Engineer: The target is a YhbY family RNA-binding protein from Planctomycetota.

Target sequence: MLDGKTARALRARANRLDAALTVGDGEPSESVLRHVSAVLDAQELVKVRVSTDDRDACHRVAAQLAENLGCELVQVVGRVAVLYRGATGGSAQPSAAS

Starting minibinder: MSLEERLRLAREVYRSTREDLEELESKEARRELLRSAMGAIKSILGPEVFDEAMANRAVNNADRESFRETYRRFLARMGVEPEEQ

Modelled complex:
């Protein structure tokens, strides 16, 4: 769960990232979920570009990624979704469930 | 995150993607998978070892050997010996 200060800081950090992954506009496959999850494990924050001309499809894929991975959707700008999954001092995942 | 943990994560992406490629018949599906995998590896290992042109060629070729060659190149640029793949 993200508060306003945390979300603003994450957006600023994301602006400095290159888009990490490009994915299709269909439901994310298990392979794609593993790829995004590995990046989140490595750096907590990932930019995912959705290959689509349809903004609704981009938002749908972004929501599916967040739901399936138990991560937060920080923002969607254009065709890029920013996802966050913090690895705090423990090994626990964020408490939100899909 | 330590270099060793980053290498472990990248290796998992690489190995699982190689296995998944064997089950994809469509060249378009393989390209999509590789595009995703290359992005993940770039994020995990860093842009300094990532050769965009080589990665794009591997995606276009859409085969396991081109992917292996590209991944081994990234490891070599990190100074890591690419043993098991």
């Amino acid at each position: 769960m993200l508060d306003g200060k945390t979300a603003r800081a994450l957006r600023a950090r994301a602006n400095r990232l290159d888009a990490a992954l490009t994915v299709g506009d269909g439901e994310p496959s298990e392979s794609v979920l593993r790829h995004v999850s590995a990046v989140l494990d490595a750096q907590e924050l990932v930019k995912v570009r959705v290959s689509t001309d349809d903004r609704d499809a981009c938002h749908r894929v972004a929501a599916q990624l967040a739901e399936n991975l138990g991560c937060e959707l920080v923002q969607v700008v254009g065709r890029v979704a920013v996802l966050y999954r913090g690895a705090t001092g423990g090994s626990a995942q964020p408490s939100a469930a899909s | 995150m330590s270099l060793e943990e980053r290498l472990r994560l990248a290796r998992e992406v690489y190995r699982s993607t190689r296995e998944d490629l064997e089950e994809l018949e469509s060249k378009e599906a393989r390209r999509e998978l590789l595009r995703s995998a290359m992005g993940a590896i770039k994020s995990i290992l860093g842009p300094e070892v990532f050769d965009e042109a080589m990665a794009n060629r591997a995606v276009n070729n859409a085969d396991r050997e081109s992917f292996r060659e590209t991944y081994r190149r990234f490891l070599a640029r990190m100074g890591v010996e690419p043993e098991e793949q």

Analyst: All structures and binding outcomes here are computed predictions, untested by experiment.

Engineer: The first mutant changes the binder's Leu9 to Ile, Arg35 to Thr and Ser36 to Gly. How does it fare?

Analyst: It is predicted to bind more weakly than the start. Ile9 adds target Ala38 to its contacts with Asp41 and Ala42, but Thr35 loses target Thr22, and Gly36 lacks the hydroxyl that hydrogen-bonds to target His35. Those losses probably outweigh the gain, and the start remains the incumbent.

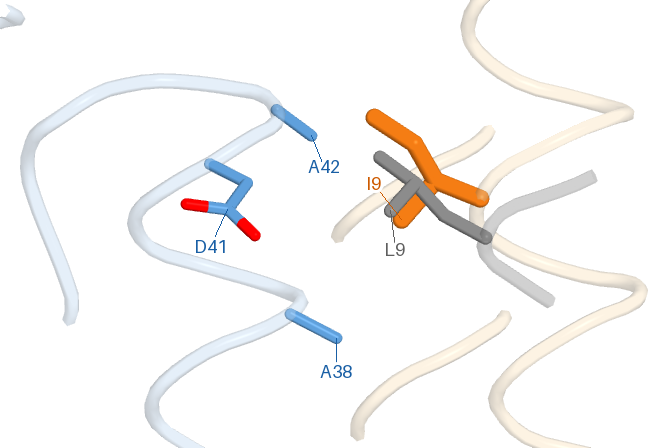
Leu9 to Ile beside target Ala38, Asp41 and Ala42, with the old side chain gray, the new orange and target residues blue. Dashes in these pictures mark polar contacts in a single prediction; the discussion ignores those that don't recur across predictions.

Engineer: What about Glu32 to Asp, Arg35 to Ser and Ser36 to Glu?

Analyst: That is expected to reduce affinity sharply. Glu36 still hydrogen-bonds to target His35, but the shorter Asp32 and Ser35 lose target Gly24 and Thr22, respectively. Binder Leu33 and Ala40 also leave His35, perhaps displaced by the longer glutamate.

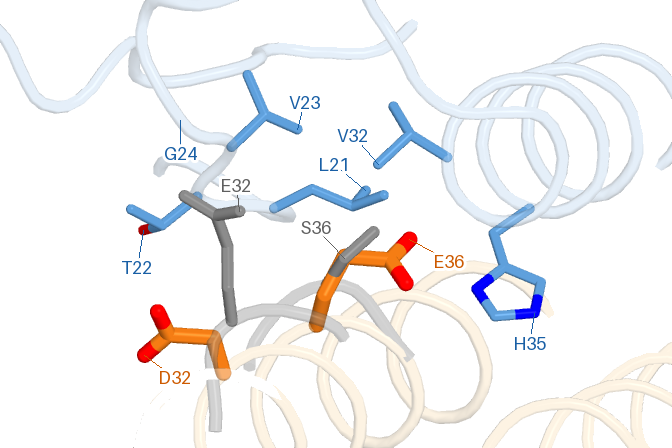
Ser36 to Glu and Glu32 to Asp near target Leu21, Gly24 and His35.

Engineer: Arg35 to Thr with Ala40 to Ile?

Analyst: It comes out far behind in the prediction, with no reliable binding arrangement. Binder Ala40 nestles against target Leu21 and His35, where branched isoleucine may not fit.

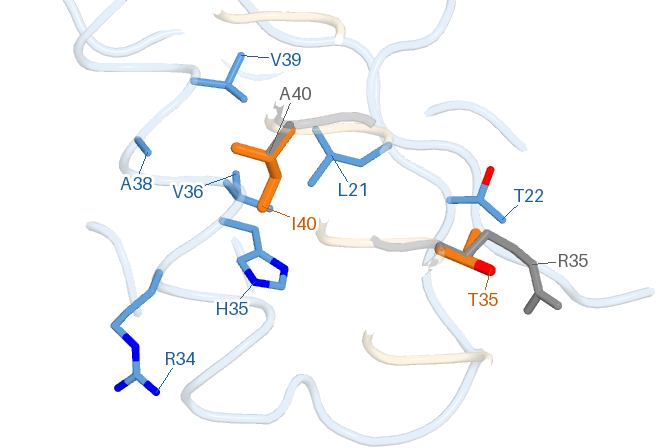
Ala40 to Ile and Arg35 to Thr, overlaid on the incumbent's pose near target Leu21, Thr22 and His35.

Engineer: Met1 to Ser, Leu33 to Ile and Ser43 to Ala?

Analyst: This mutant is predicted to bind more tightly and becomes the incumbent. Ser1 keeps touching target Ala42, which binder Ile44 now reaches too, and position 33 shifts from target His35 to Ser31. Ala43 stays against target Val39, a nonpolar partner that may prefer alanine to serine. No mutation can be credited alone.

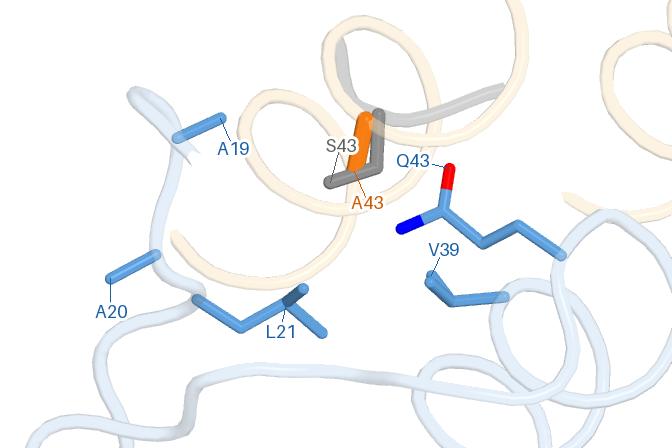
Ser43 to Ala near target Leu21, Val39 and Gln43.

Engineer: From there, Arg35 to Tyr, Ser36 to Asp and Ala43 to Trp?

Analyst: The set is predicted to be very harmful, leaving the binder's placement uncertain. Aspartate puts a charge where serine bonds to target His35, and tryptophan may be too bulky beside target Val39.

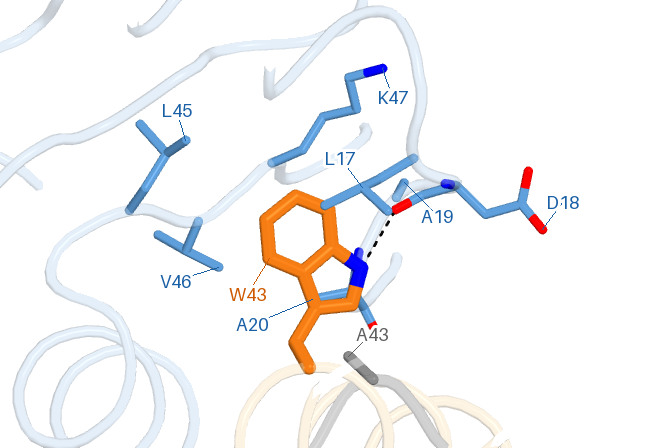
Ala43 to Trp with target Ala19, Ala20 and Val46.

Engineer: Thr17 to His and Ala40 to Phe?

Analyst: This scores far below the incumbent, and no dependable complex emerges. Both original residues meet target His35, threonine through a hydrogen bond, so two added rings could crowd it.

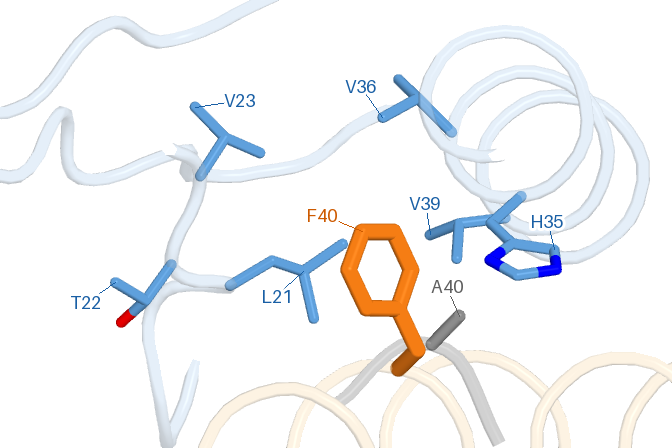
Ala40 to Phe with target Leu21, His35 and Val39.

Engineer: How about Glu32 to Gln and Ala37 to Pro?

Analyst: Predicted binding is much weaker, with no settled pose. In the incumbent, Glu32 hydrogen-bonds to the backbone of target Gly24, and Ala37 touches target His35. Proline lacks a backbone amide hydrogen and may distort the binder's second helix.

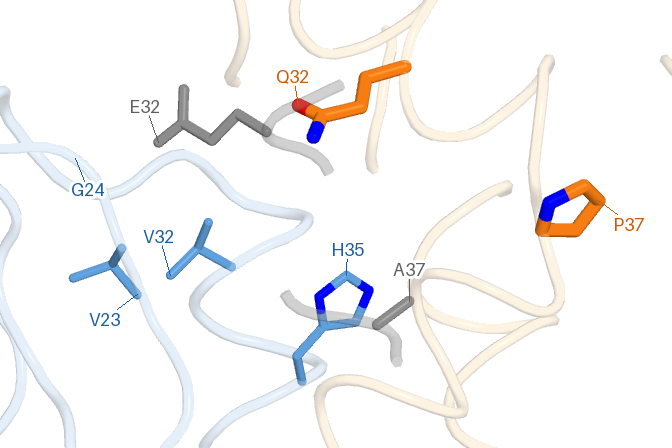
Glu32 to Gln and Ala37 to Pro, overlaid on the incumbent's pose near target Gly24 and His35.

Engineer: Asp20 to Trp with Gly39 to Met?

Analyst: The pair is expected to reduce affinity greatly, and the binder cannot be placed reliably. Tryptophan cannot reproduce Asp20's salt bridge to target Arg34 and probably forfeits its hydrogen bond to target Ser31. Methionine's share is unclear.

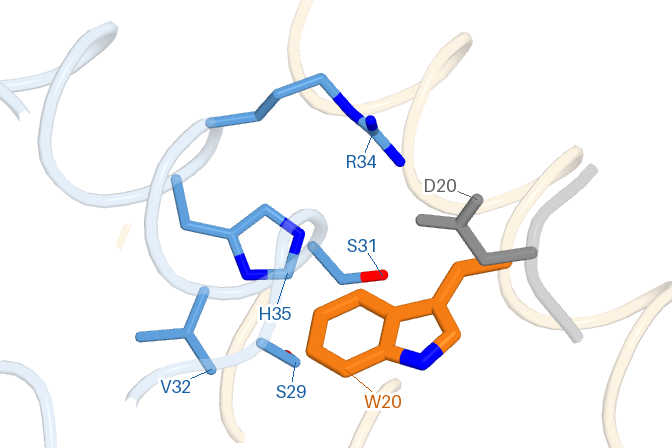
Asp20 to Trp, overlaid on the incumbent's pose near target Ser31 and Arg34.

Engineer: Gly39 to Gln with Ile41 to Leu?

Analyst: These are expected to enhance affinity, and both carry forward. Glycine only grazes target Leu21, whereas glutamine rests against it and hydrogen-bonds to the backbone of target Thr22. That grip on the strand plausibly offsets the contacts that binder Val13, Arg35 and Ala40 lose with target His35, Thr22 and Leu21, respectively. Neither residue at 41 steadily touches the target, though leucine could help indirectly.

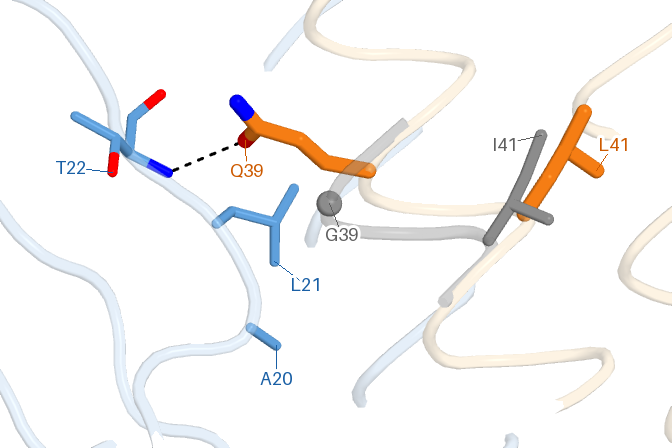
Gly39 to Gln and Ile41 to Leu with target Ala20, Leu21 and Thr22.

Engineer: Next, Arg6 to Tyr, Asp20 to Asn and Ser36 to Thr?

Analyst: The mutant falls far behind the new incumbent in the prediction, without a trustworthy pose. Arg6 has no steady contact to lose, but neutral asparagine gives up the salt bridge to target Arg34, and threonine's extra methyl may crowd target His35.

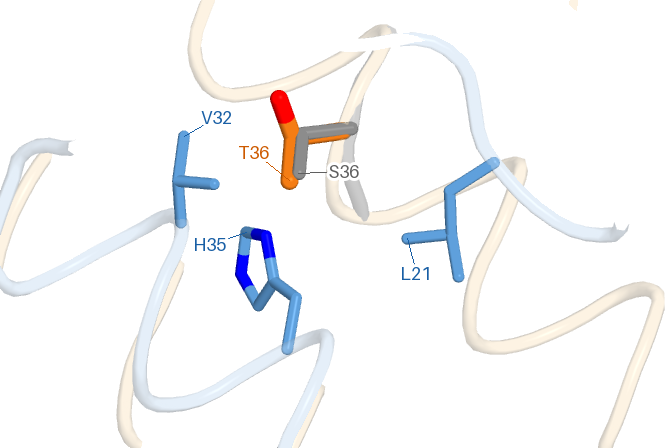
Ser36 to Thr, overlaid on the incumbent's pose near target Leu21, Val32 and His35.

Engineer: Leu9 to Val, Ala37 to Trp and Ala40 to Asn?

Analyst: It is predicted to bind far more weakly, and its position is unresolved. Both alanines sit against target His35, probably with little room to grow.

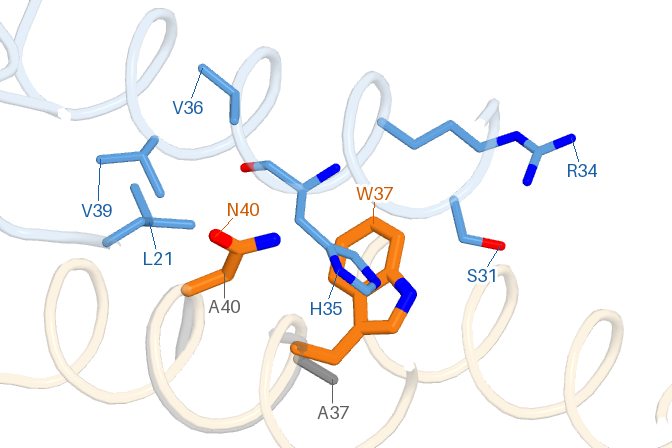
Ala40 to Asn and Ala37 to Trp, overlaid on the incumbent's pose near target Leu21, His35 and Val39.

Engineer: And Leu9 to Phe with Ser36 to Asp?

Analyst: That scores far below the incumbent, with no convincing docking. The ring may fit poorly against target Asp41 and Ala42, and aspartate may be a poor substitute for the small, neutral hydroxyl at target His35.

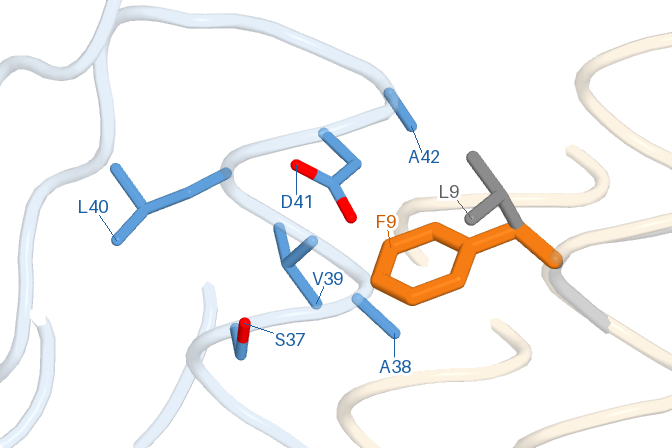
Leu9 to Phe, overlaid on the incumbent's pose near target Ala38, Asp41 and Ala42.

Engineer: Ala37 to Leu, Gln39 to Phe and Ala43 to Gly?

Analyst: Expected affinity drops steeply. Phe39 spreads across a nonpolar target patch including Leu21, Val39 and Val46, but sacrifices the hydrogen bond to Thr22. Leu37 loses alanine's backbone hydrogen bond to target His35, Gly43 only brushes target Val39, and binder Leu9 leaves target Asp41 and Ala42. The wider aromatic contact apparently cannot compensate.

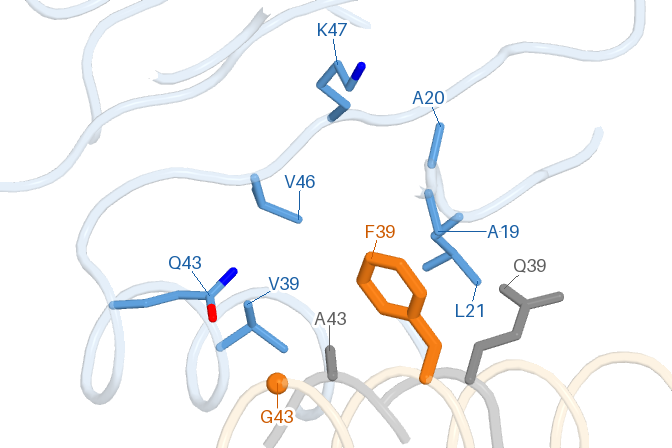
Gln39 to Phe and Ala43 to Gly near target Leu21, Val39 and Val46.

Engineer: Leu9 to Ile, Thr17 to Asp and Gln39 to Phe?

Analyst: Together they are predicted to be strongly harmful. Asp17 gains a salt bridge to target Arg34 and still bonds to His35. However, binder positions 20, 37 and 39 lose their hydrogen bonds to target Ser31, His35 and Thr22, respectively, which probably costs more.

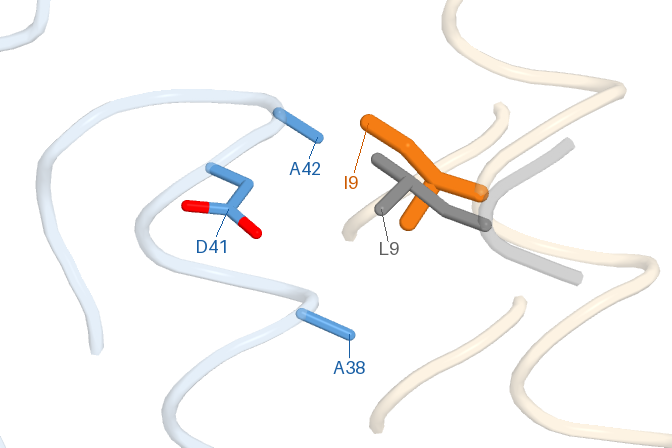
Leu9 to Ile beside target Ala38, Asp41 and Ala42.

Engineer: What of Leu9 to Met and Ala37 to Ser?

Analyst: It comes out behind in the prediction. Both positions keep their partners, and binder Ala43 and Ile44 add contacts with target Gln43 and Ala42, so the contacts don't explain the result.

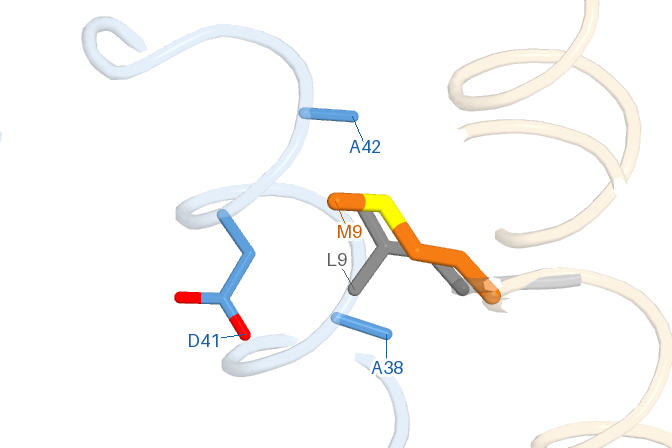
Leu9 to Met beside target Ala38, Asp41 and Ala42.

Engineer: Glu5 to Pro and Ser36 to Gly?

Analyst: This mutant is predicted to bind more weakly. Position 5 loses only a glancing touch on target Asp41. More likely to matter, binder positions 36 and 37 both lose hydrogen bonds to target His35, although Gln39 gains one to target Thr22.

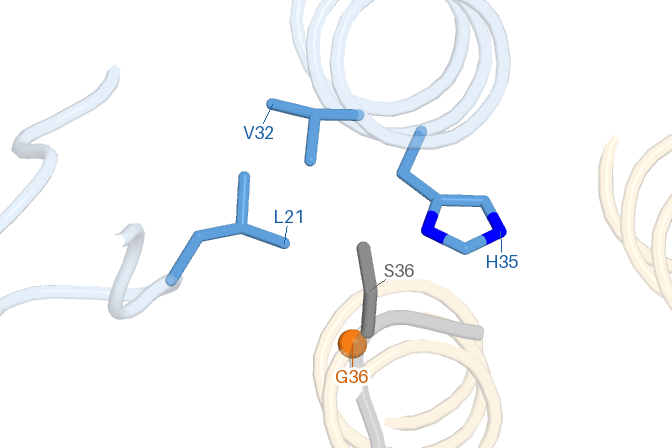
Ser36 to Gly near target Leu21, Val32 and His35.

Engineer: Ile33 to Phe, Ser36 to Met and Ala40 to Val?

Analyst: It scores far below the incumbent and has no well-defined pose. All three side chains grow beside target Ser31 or His35, suggesting crowding, and serine's hydroxyl is gone.

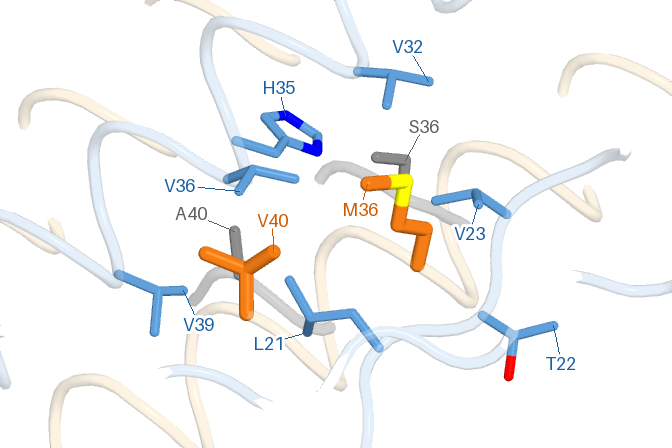
Ser36 to Met and Ala40 to Val with target Leu21, His35 and Val39.

Engineer: Ser36 to Asp with Ala43 to Tyr?

Analyst: A large loss of affinity is expected, with no credible placement. Aspartate may again upset the bond to target His35, while tyrosine may overfill the space by target Val39.

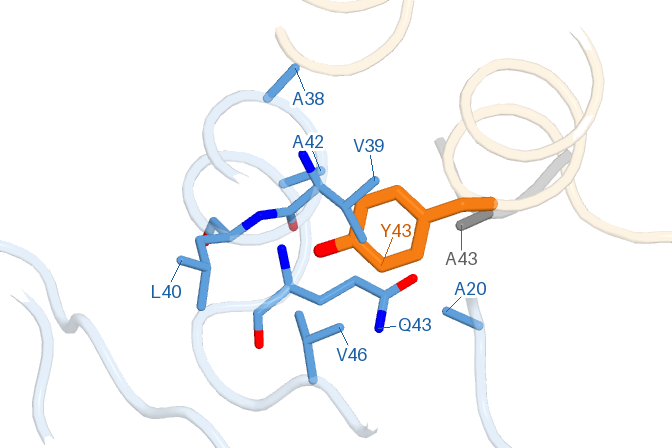
Ala43 to Tyr, overlaid on the incumbent's pose near target Val39, Ala42 and Gln43.

Engineer: Which design is best overall?

Analyst: The incumbent carrying Met1 to Ser, Leu33 to Ile, Gly39 to Gln, Ile41 to Leu and Ser43 to Ala. It comes out far ahead of the start in the prediction, with a confidently modelled interface.

Final sequence: SSLEERLRLAREVYRSTREDLEELESKEARREILRSAMQALKAILGPEVFDEAMANRAVNNADRESFRETYRRFLARMGVEPEEQ

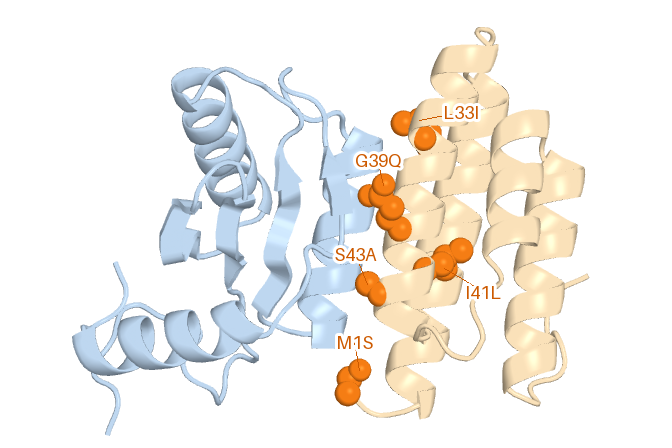
The final complex, with the target pale blue, the binder pale orange and side chains that differ from the start as orange spheres.

Engineer: So what does this target want from a binder?

Analyst: The predictions favor surrounding target His35 with small side chains: hydroxyls at binder Thr17 and Ser36, and alanines at 37 and 40. They also favor an acidic Asp20 facing target Ser31 and Arg34, and a Gln39 that both lies against target Leu21 and hydrogen-bonds to the Thr22 backbone. The binder's nonpolar Leu9, Ile33, Ala43 and Ile44 cover more of the target helix.

They disfavor bulk at binder positions 36, 37, 40 and 43, removing Ser36's hydroxyl or Asp20's charge, and proline in the helices. Every mutant combines mutations, so these preferences for individual positions remain inferences.